User: The target is a PucR family transcriptional regulator from Nocardia, possibly a single domain of it, and the binder is a nanobody.

Target sequence: MEYTLARSGAARADLAAVLNPLDDQPQLAQTLELYLDTDFNQLATARALYVHRNTVTYRLSRIHELTGFDPASTAGAVQLAAARMARRIHSGHFTG

Starting nanobody: EVQLQASGGGFVQPGGSLRLSCAASGYTFSLYASGWFRQAPGKEREFVSAIYGWGRRSTYYADSVKGRFTISRDNSKNTVYLQMNSLRAEDTATYYCAPLVYLDPDPFSFRPLYWGQGTQVTVSS

This is the structural model for those sequences.
């Protein structure tokens, strides 16, 4: 995996942006949330969504295409988990 | 087993307000979107409102209720709410809550997974 030049708040903003392509793809975003929450378990994710496992496999490949990180690999899944956390911190629920 | 207990319905005059609640069990509530649907006698069940599961990221409303209804949720109580203001006779229906999964990129493409009993709302002068 390629390292970025920044380790600052700007780097955190860039990491949060990894998930921007999923903003208009709520079925992919929900699938990623469940996948990360089930510890990268595709079958558990499929059960939670009430879809066939092949649907989850397809959606994970779409997430790979859109974000550049492969959820089915350990490195990709860790990066997507980090991006989700950075997105929650960056975009947060404004507290005013 | 999934259970959905909708409550808070009743009789109200036009212009009045009601707050519906739906307590959910038998699934991990925070990982699913939640929706409200309604069905008047002799009509098809129709979408009313939906809210994302985690962090209340997005809310959606049918055009007929925008500005009058507000959906919210409390994950610590496994409960989704619908605040209904400025009620009209056409809002008379049985209201149902359901956990949702998203289908395609259209933000209004939801698939409700389960139905409970619902709660009756009657708006009459």
């Amino acid at each position: 995996m390629e390292y970025t030049l920044a380790r600052s708040g700007a780097a955190r903003a860039d990491l949060a942006a990894v998930l921007n392509p999923l903003d208009d793809q709520p079925q992919l975003a929900q699938t990623l949330e469940l996948y990360l929450d089930t510890d990268f378990n595709q079958l558990a994710t499929a059960r939670a969504l009430y879809v066939h496992r092949n649907t989850v496999t397809y959606r994970l490949s779409r997430i790979h295409e859109l974000t550049g990180f492969d959820p089915a690999s350990t490195a990709g899944a860790v990066q997507l988990a980090a991006a989700r956390m950075a997105r929650r911190i960056h975009s947060g629920h404004f507290t005013g | 087993e999934v259970q959905l207990q909708a409550s808070g319905g009743g009789f109200v005059q036009p212009g009045g307000s009601l707050r519906l609640s739906c307590a959910a069990s038998g699934y991990t509530f925070s990982l699913y979107a939640s929706g409200w649907f309604r069905q008047a006698p002799g009509k098809e069940r129709e979408f009313v409102s939906a809210i994302y599961g985690w962090g209340r990221r997005s809310t959606y409303y049918a055009d007929s209720v925008k500005g009058r209804f507000t959906i919210s949720r409390d994950n610590s109580k496994n409960t989704v709410y619908l605040q209904m203001n400025s009620l009209r006779a056409e809002d008379t229906a049985t209201y149902y809550c359901a956990p949702l999964v998203y289908l395609d990129p259209d933000p209004f493409s939801f698939r409700p997974l389960y139905w409970g009993q619902g709660t009756q709302v009657t708006v009459s002068s």

What is the site like?

Advisor: It is mostly helical. The target offers acidic side chains (D23, D24, E33, D37), glutamines (Q25, Q27, Q30), nonpolar or aromatic surfaces (P26, L34, L49, Y50) and several arginines. Numbering runs sequentially along each chain and follows no antibody scheme. All structures and binding outcomes here are computed predictions, with nothing measured. Each variant is compared with the baseline, the best design so far. We begin with the starting nanobody, which has no reliable placement on the target.

User: What do G55P in the binder's CDR2 and R111V in its CDR3 do?

Advisor: Predicted affinity falls. The pair stiffens one loop and removes a positive charge from another, but neither design docks convincingly, so no contacts explain the result.

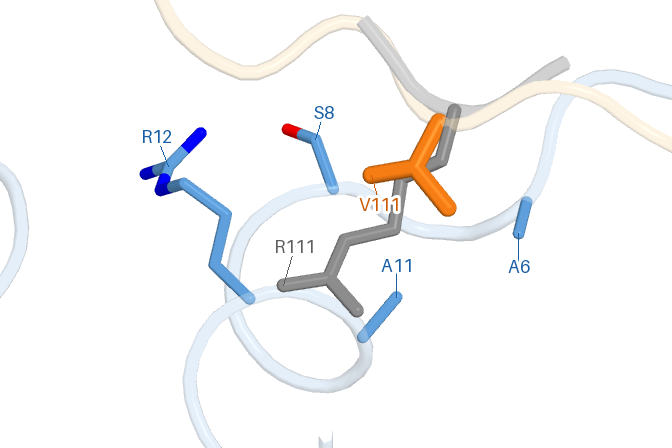
R111V near target A6, S8, A11 and R12, with the old binder laid onto the new pose, the old side chain gray, the new one orange and target residues blue. Throughout, dashed lines are the polar contacts of just the one model drawn; the text counts only contacts that most of the models share.

User: What about P107G in CDR3?

Advisor: This variant comes out behind the start in the prediction. Glycine may loosen the loop, although with no dependable pose before or after, that is only a guess.

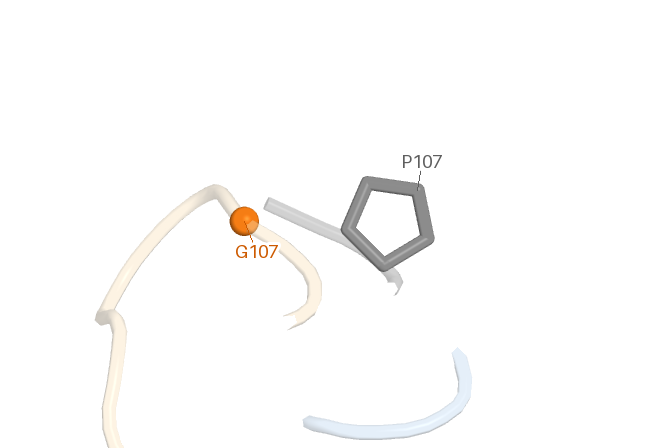
P107G, with the old binder laid onto the new pose and no target residue close enough to draw.

User: And Y52R and S58R in CDR2, with P112V in CDR3?

Advisor: Predicted affinity rises sharply, and this becomes the baseline. The nanobody now has a defined pose. Its R52 and R58 both hydrogen-bond to the backbone of target D23. R52 also rests on target P26, while R58 lies against D23 and forms a salt bridge with D24. Long, positive side chains plausibly suit this acidic patch. Binder V112 makes no lasting contact but could affect loop shape, so the credit belongs to the three together.

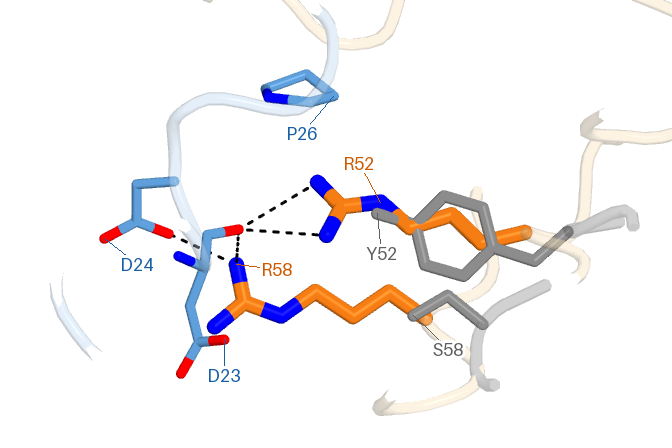
Y52R and S58R beside target D23, D24 and P26.

User: How does Y32F in CDR1 fare with L113D in CDR3?

Advisor: It comes out far behind in the prediction, with no reliable pose. In the baseline, binder Y32 hydrogen-bonds to the backbone of target A48, and L113 leans on target Y50. Phenylalanine lacks the hydroxyl, and aspartate puts a charge where a nonpolar group met a ring. Either could be responsible.

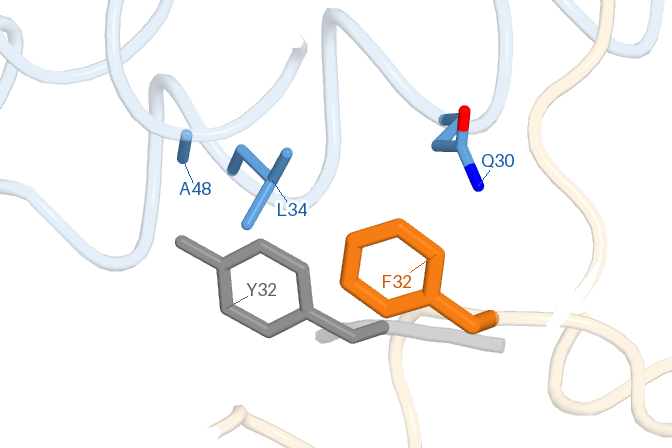
Y32F with target Q30, L34 and A48.

User: What happens with L31E in CDR1 and R111F?

Advisor: Predicted affinity falls steeply, and the placement becomes uncertain. Binder L31 normally sits against target E33, L34 and D37, where glutamate would probably be repelled by the two acids. Phenylalanine also cannot offer a side-chain hydrogen bond to the backbone of target Y50, as R111 does.

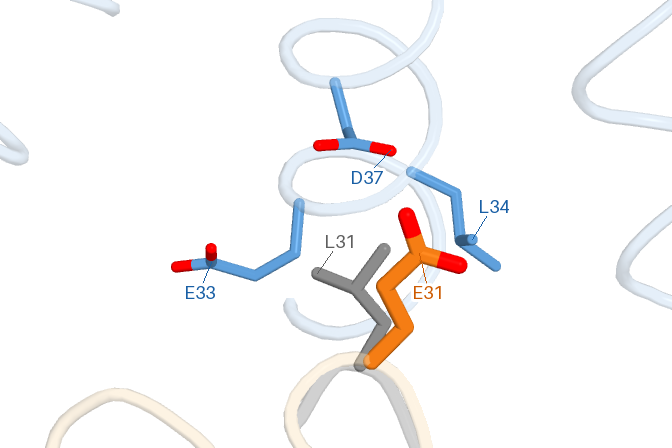
L31E laid onto the earlier design's pose, near target E33, L34 and D37.

User: What about S34E in CDR1 with P105D in CDR3?

Advisor: The pair comes out ahead in the prediction, and both mutations are carried forward. Binder P105 lies against target Q25 and Q27, whereas D105 makes a backbone hydrogen bond to Q27. Replacing proline frees a backbone NH, which may explain the gain. Binder position 34 has no stable contact either way, and its share is unknown.

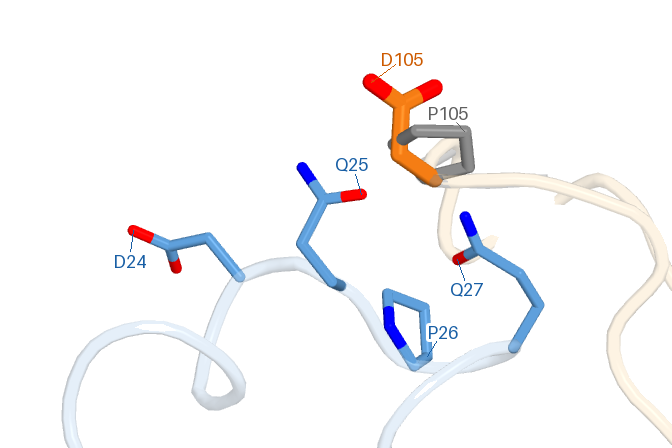
P105D with target D24, Q25, P26 and Q27.

User: And Y32G together with Y102F in CDR3?

Advisor: Predicted affinity falls. Binder F102 keeps the tyrosine's contacts with target P26, Q27 and Q30, but G32 loses the hydrogen bond to target A48. Elsewhere, binder L31 slips off target E33 and D37, and R58 stops packing against D23 while gaining a hydrogen bond to target H93. Lost support for CDR1 is a plausible cause, though Y32G is not isolated.

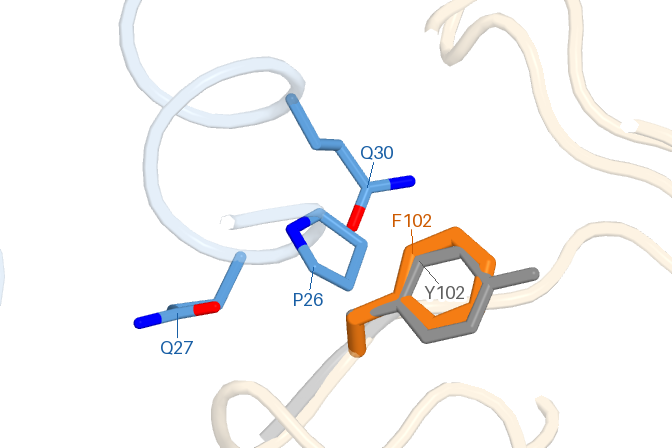
Y102F with target P26, Q27 and Q30.

User: What does P107G do on this baseline?

Advisor: It comes out far behind in the prediction, and the pose is no longer dependable. Binder P107 only grazes target P26, so direct contact hardly explains the loss. Its rigid ring may hold CDR3 in shape.

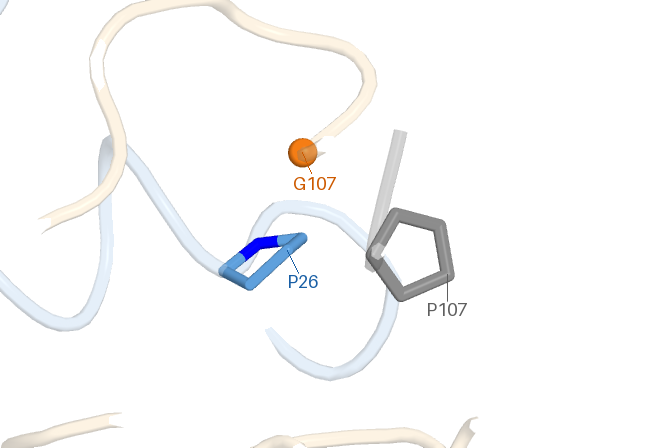
P107G beside target P26.

User: How about D104N in CDR3?

Advisor: Predicted affinity is essentially unchanged, so the baseline keeps D104. Both side chains just brush target P26 and Q27, suggesting that the charge matters little here.

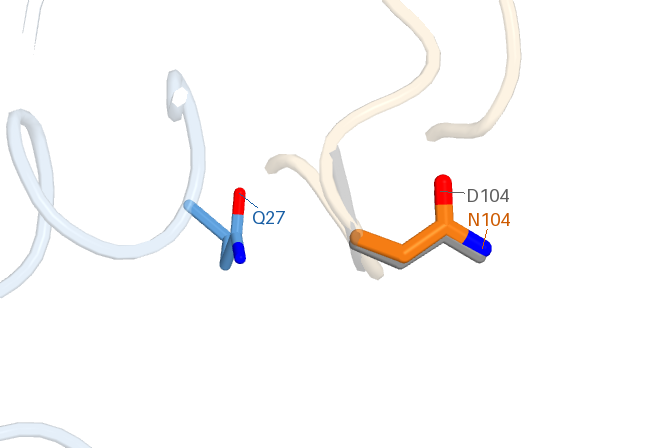
D104N beside target Q27.

User: What follows from Y32M and R52D?

Advisor: Predicted affinity falls a long way, and no convincing pose remains. Aspartate puts a short, negative side chain where binder R52 reaches target D23 and P26, probably a poor match for that acidic patch. Methionine also lacks the hydroxyl that Y32 offers target A48.

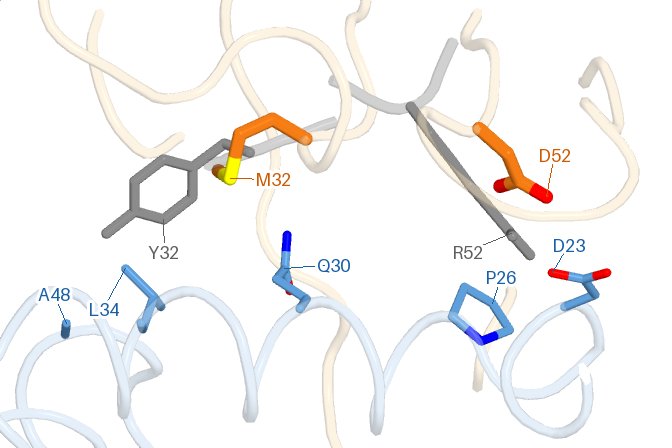
Y32M and R52D with target D23, P26, Q30, L34 and A48.

User: And W54H in CDR2 with D104Q?

Advisor: The prediction puts this variant far behind, without a settled placement. Binder W54 covers target A29, Q30 and E33, and the smaller, more polar histidine may cover that helix poorly. Since position 104 tolerates asparagine, W54H is the likelier cause, though glutamine is not tested alone.

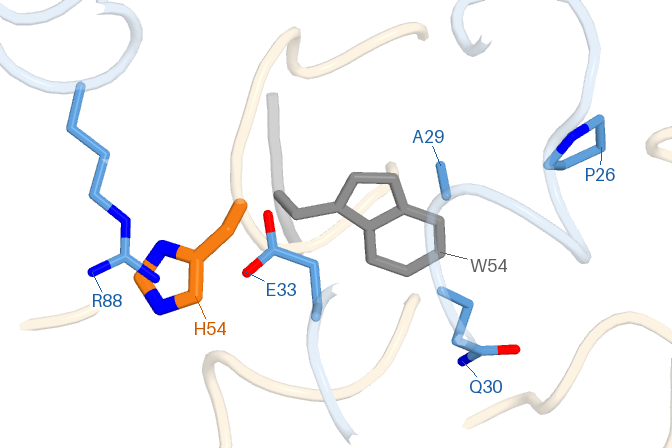
W54H with target P26, A29, Q30, E33 and R88.

User: What about Y102I, P107F and L113D, all in CDR3?

Advisor: Predicted affinity falls heavily, and the docking becomes unreliable. The binder gives up the ring that lies on target P26 and Q27, a proline that may shape the loop, and the leucine against target Y50. Their effects cannot be separated.

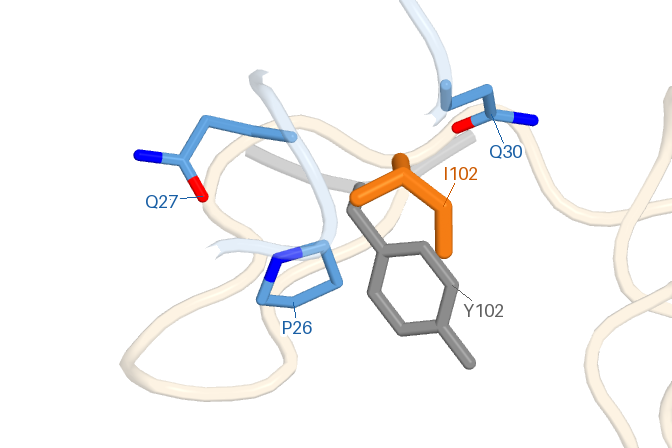
Y102I laid onto the earlier design's pose, near target P26, Q27 and Q30.

User: What does R57G in CDR2 do?

Advisor: Predicted affinity rises, and G57 joins the baseline. Neither residue touches the target consistently, so the contacts do not explain the gain. Glycine might let the loop bend more comfortably beside binder R58.

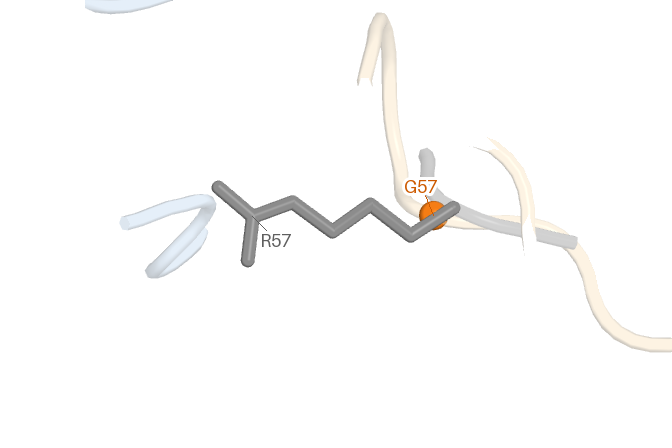
R57G, with no target residue close enough to draw.

User: How do W54Y and the CDR3 mutation L100R fare?

Advisor: They come out far behind in the prediction, with no trustworthy pose. Tyrosine, like histidine, offers less surface than W54 lays on target A29, Q30 and E33. Binder L100 hydrogen-bonds to Q30 through its backbone, which arginine could do in principle, but a long, charged side chain may disturb the loop.

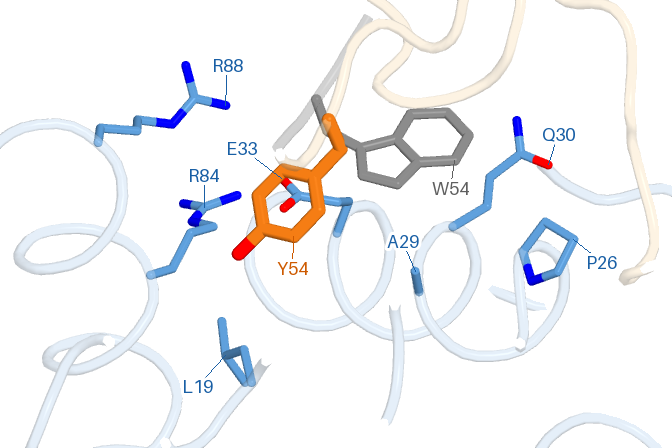
W54Y laid onto the earlier design's pose, with target residues including A29, Q30 and E33.

User: And D105E?

Advisor: It comes out about level in the prediction, and D105 stays. Glutamate keeps the hydrogen bond to target Q27. That bond uses the binder's backbone, which probably explains why the extra length matters little.

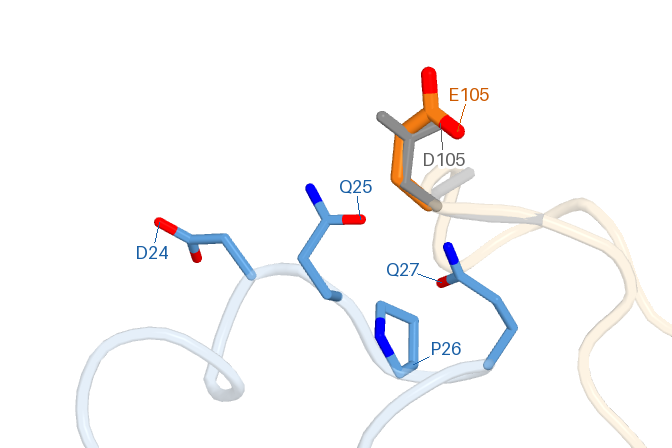
D105E with target D24, Q25, P26 and Q27.

User: What about R58V, P107I and L113F?

Advisor: Predicted affinity falls sharply. Valine loses all of binder R58's contacts with target D23 and its salt bridge with D24. I107 loses the light touch on target P26, while F113 still meets target Y50. The arginine is the most visible loss, but replacing P107 with glycine is costly by itself, so isoleucine may contribute too.

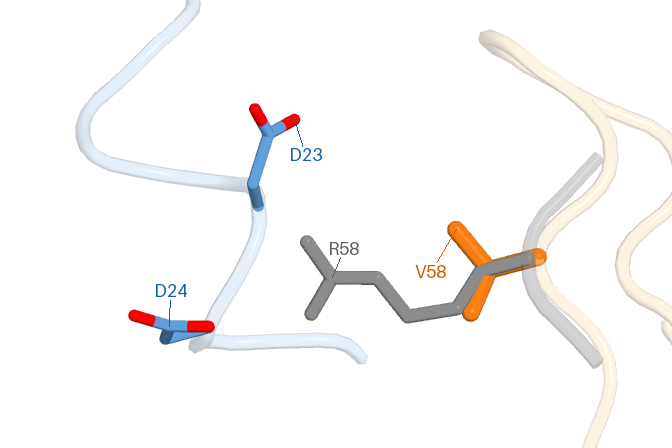
R58V beside target D23 and D24.

User: What happens with R56L in CDR2?

Advisor: Predicted affinity holds roughly steady, and the baseline keeps R56. Leucine removes a positive charge close to target R87 and rests on target S91, while binder G55 gains a backbone hydrogen bond to target H93. These changes look favorable, yet bring no clear predicted benefit.

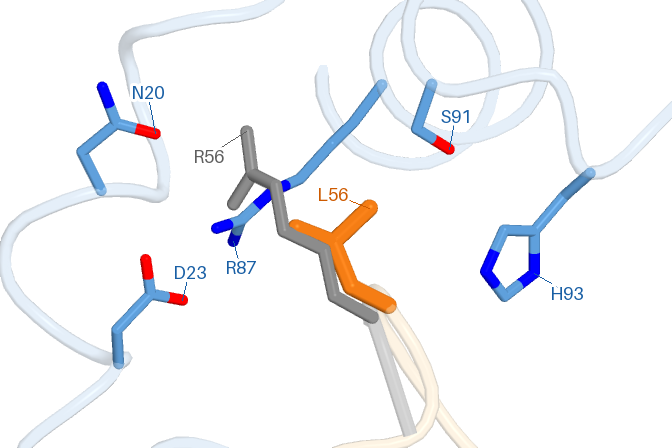
R56L with target N20, D23, R87, S91 and H93.

User: And S30R in CDR1 with S109N in CDR3?

Advisor: The prediction is close to a tie, so neither is kept. Neither serine has a lasting contact, nor does N109. Binder R30 gains a salt bridge with target D37 but also approaches target R88, so attraction and repulsion may cancel.

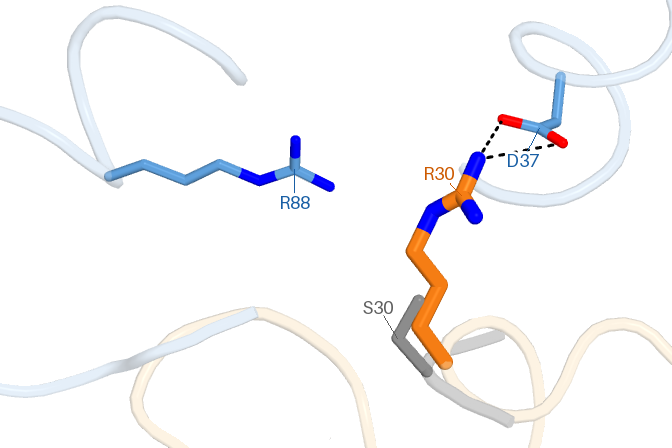
S30R with target D37 and R88.

User: What do L31Y, R56Y and D105Y do?

Advisor: This variant comes out behind in the prediction. Binder Y31 keeps the contacts with target Q30, L34 and D37 but loses E33. Y56 hydrogen-bonds to target R87 and lies against R87 and S91, and Y105 retains the backbone bond to target Q27. A poorer fit at position 31 may outweigh the new contacts, but no single cause is established.

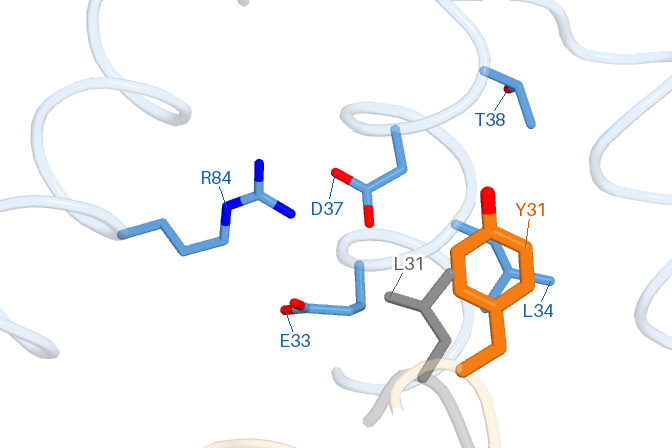
L31Y with target E33, L34, D37, T38 and R84.

User: Which design is best overall?

Advisor: The one carrying S34E, Y52R, R57G, S58R, P105D and P112V. It comes out far ahead of the start in the prediction, with moderate confidence in its modelled interface.

Its sequence: EVQLQASGGGFVQPGGSLRLSCAASGYTFSLYAEGWFRQAPGKEREFVSAIRGWGRGRTYYADSVKGRFTISRDNSKNTVYLQMNSLRAEDTATYYCAPLVYLDDDPFSFRVLYWGQGTQVTVSS

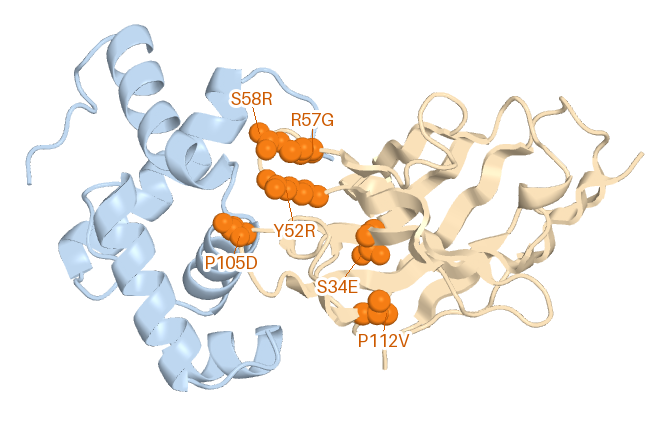
The whole final complex, with the target pale blue, the binder pale orange and side chains that differ from the start as orange spheres.

User: What does this target want from a binder?

Advisor: The predictions favor arginines at binder positions 52 and 58, facing the target's D23, D24 and P26 patch. They also favor tryptophan at 54 and leucine at 31 along the target helix from A29 to D37. Binder V101 and L113 supply nonpolar contacts with target L49 and Y50, and R111 and Y114 add hydrogen bonds to Y50. Tyrosine at 32 and an aromatic ring at 102 look worth keeping. Most of these preferences are inferred from combined mutations or from contacts alone.

The binder's backbone carries much of the rest: positions 31, 100 and 102 bond to target Q30, 103 to R59, and 105 to Q27. Loop shape therefore probably matters, and single mutations favor proline at 107 and glycine at 57 despite little or no contact. Conservative changes at 104 and 105, or leucine at 56, leave predicted affinity about the same.

The predictions argue against acidic side chains at 31 or 52, where they face the target's own acids, and against aspartate at 113, smaller rings at 54, or replacing R58 or P107.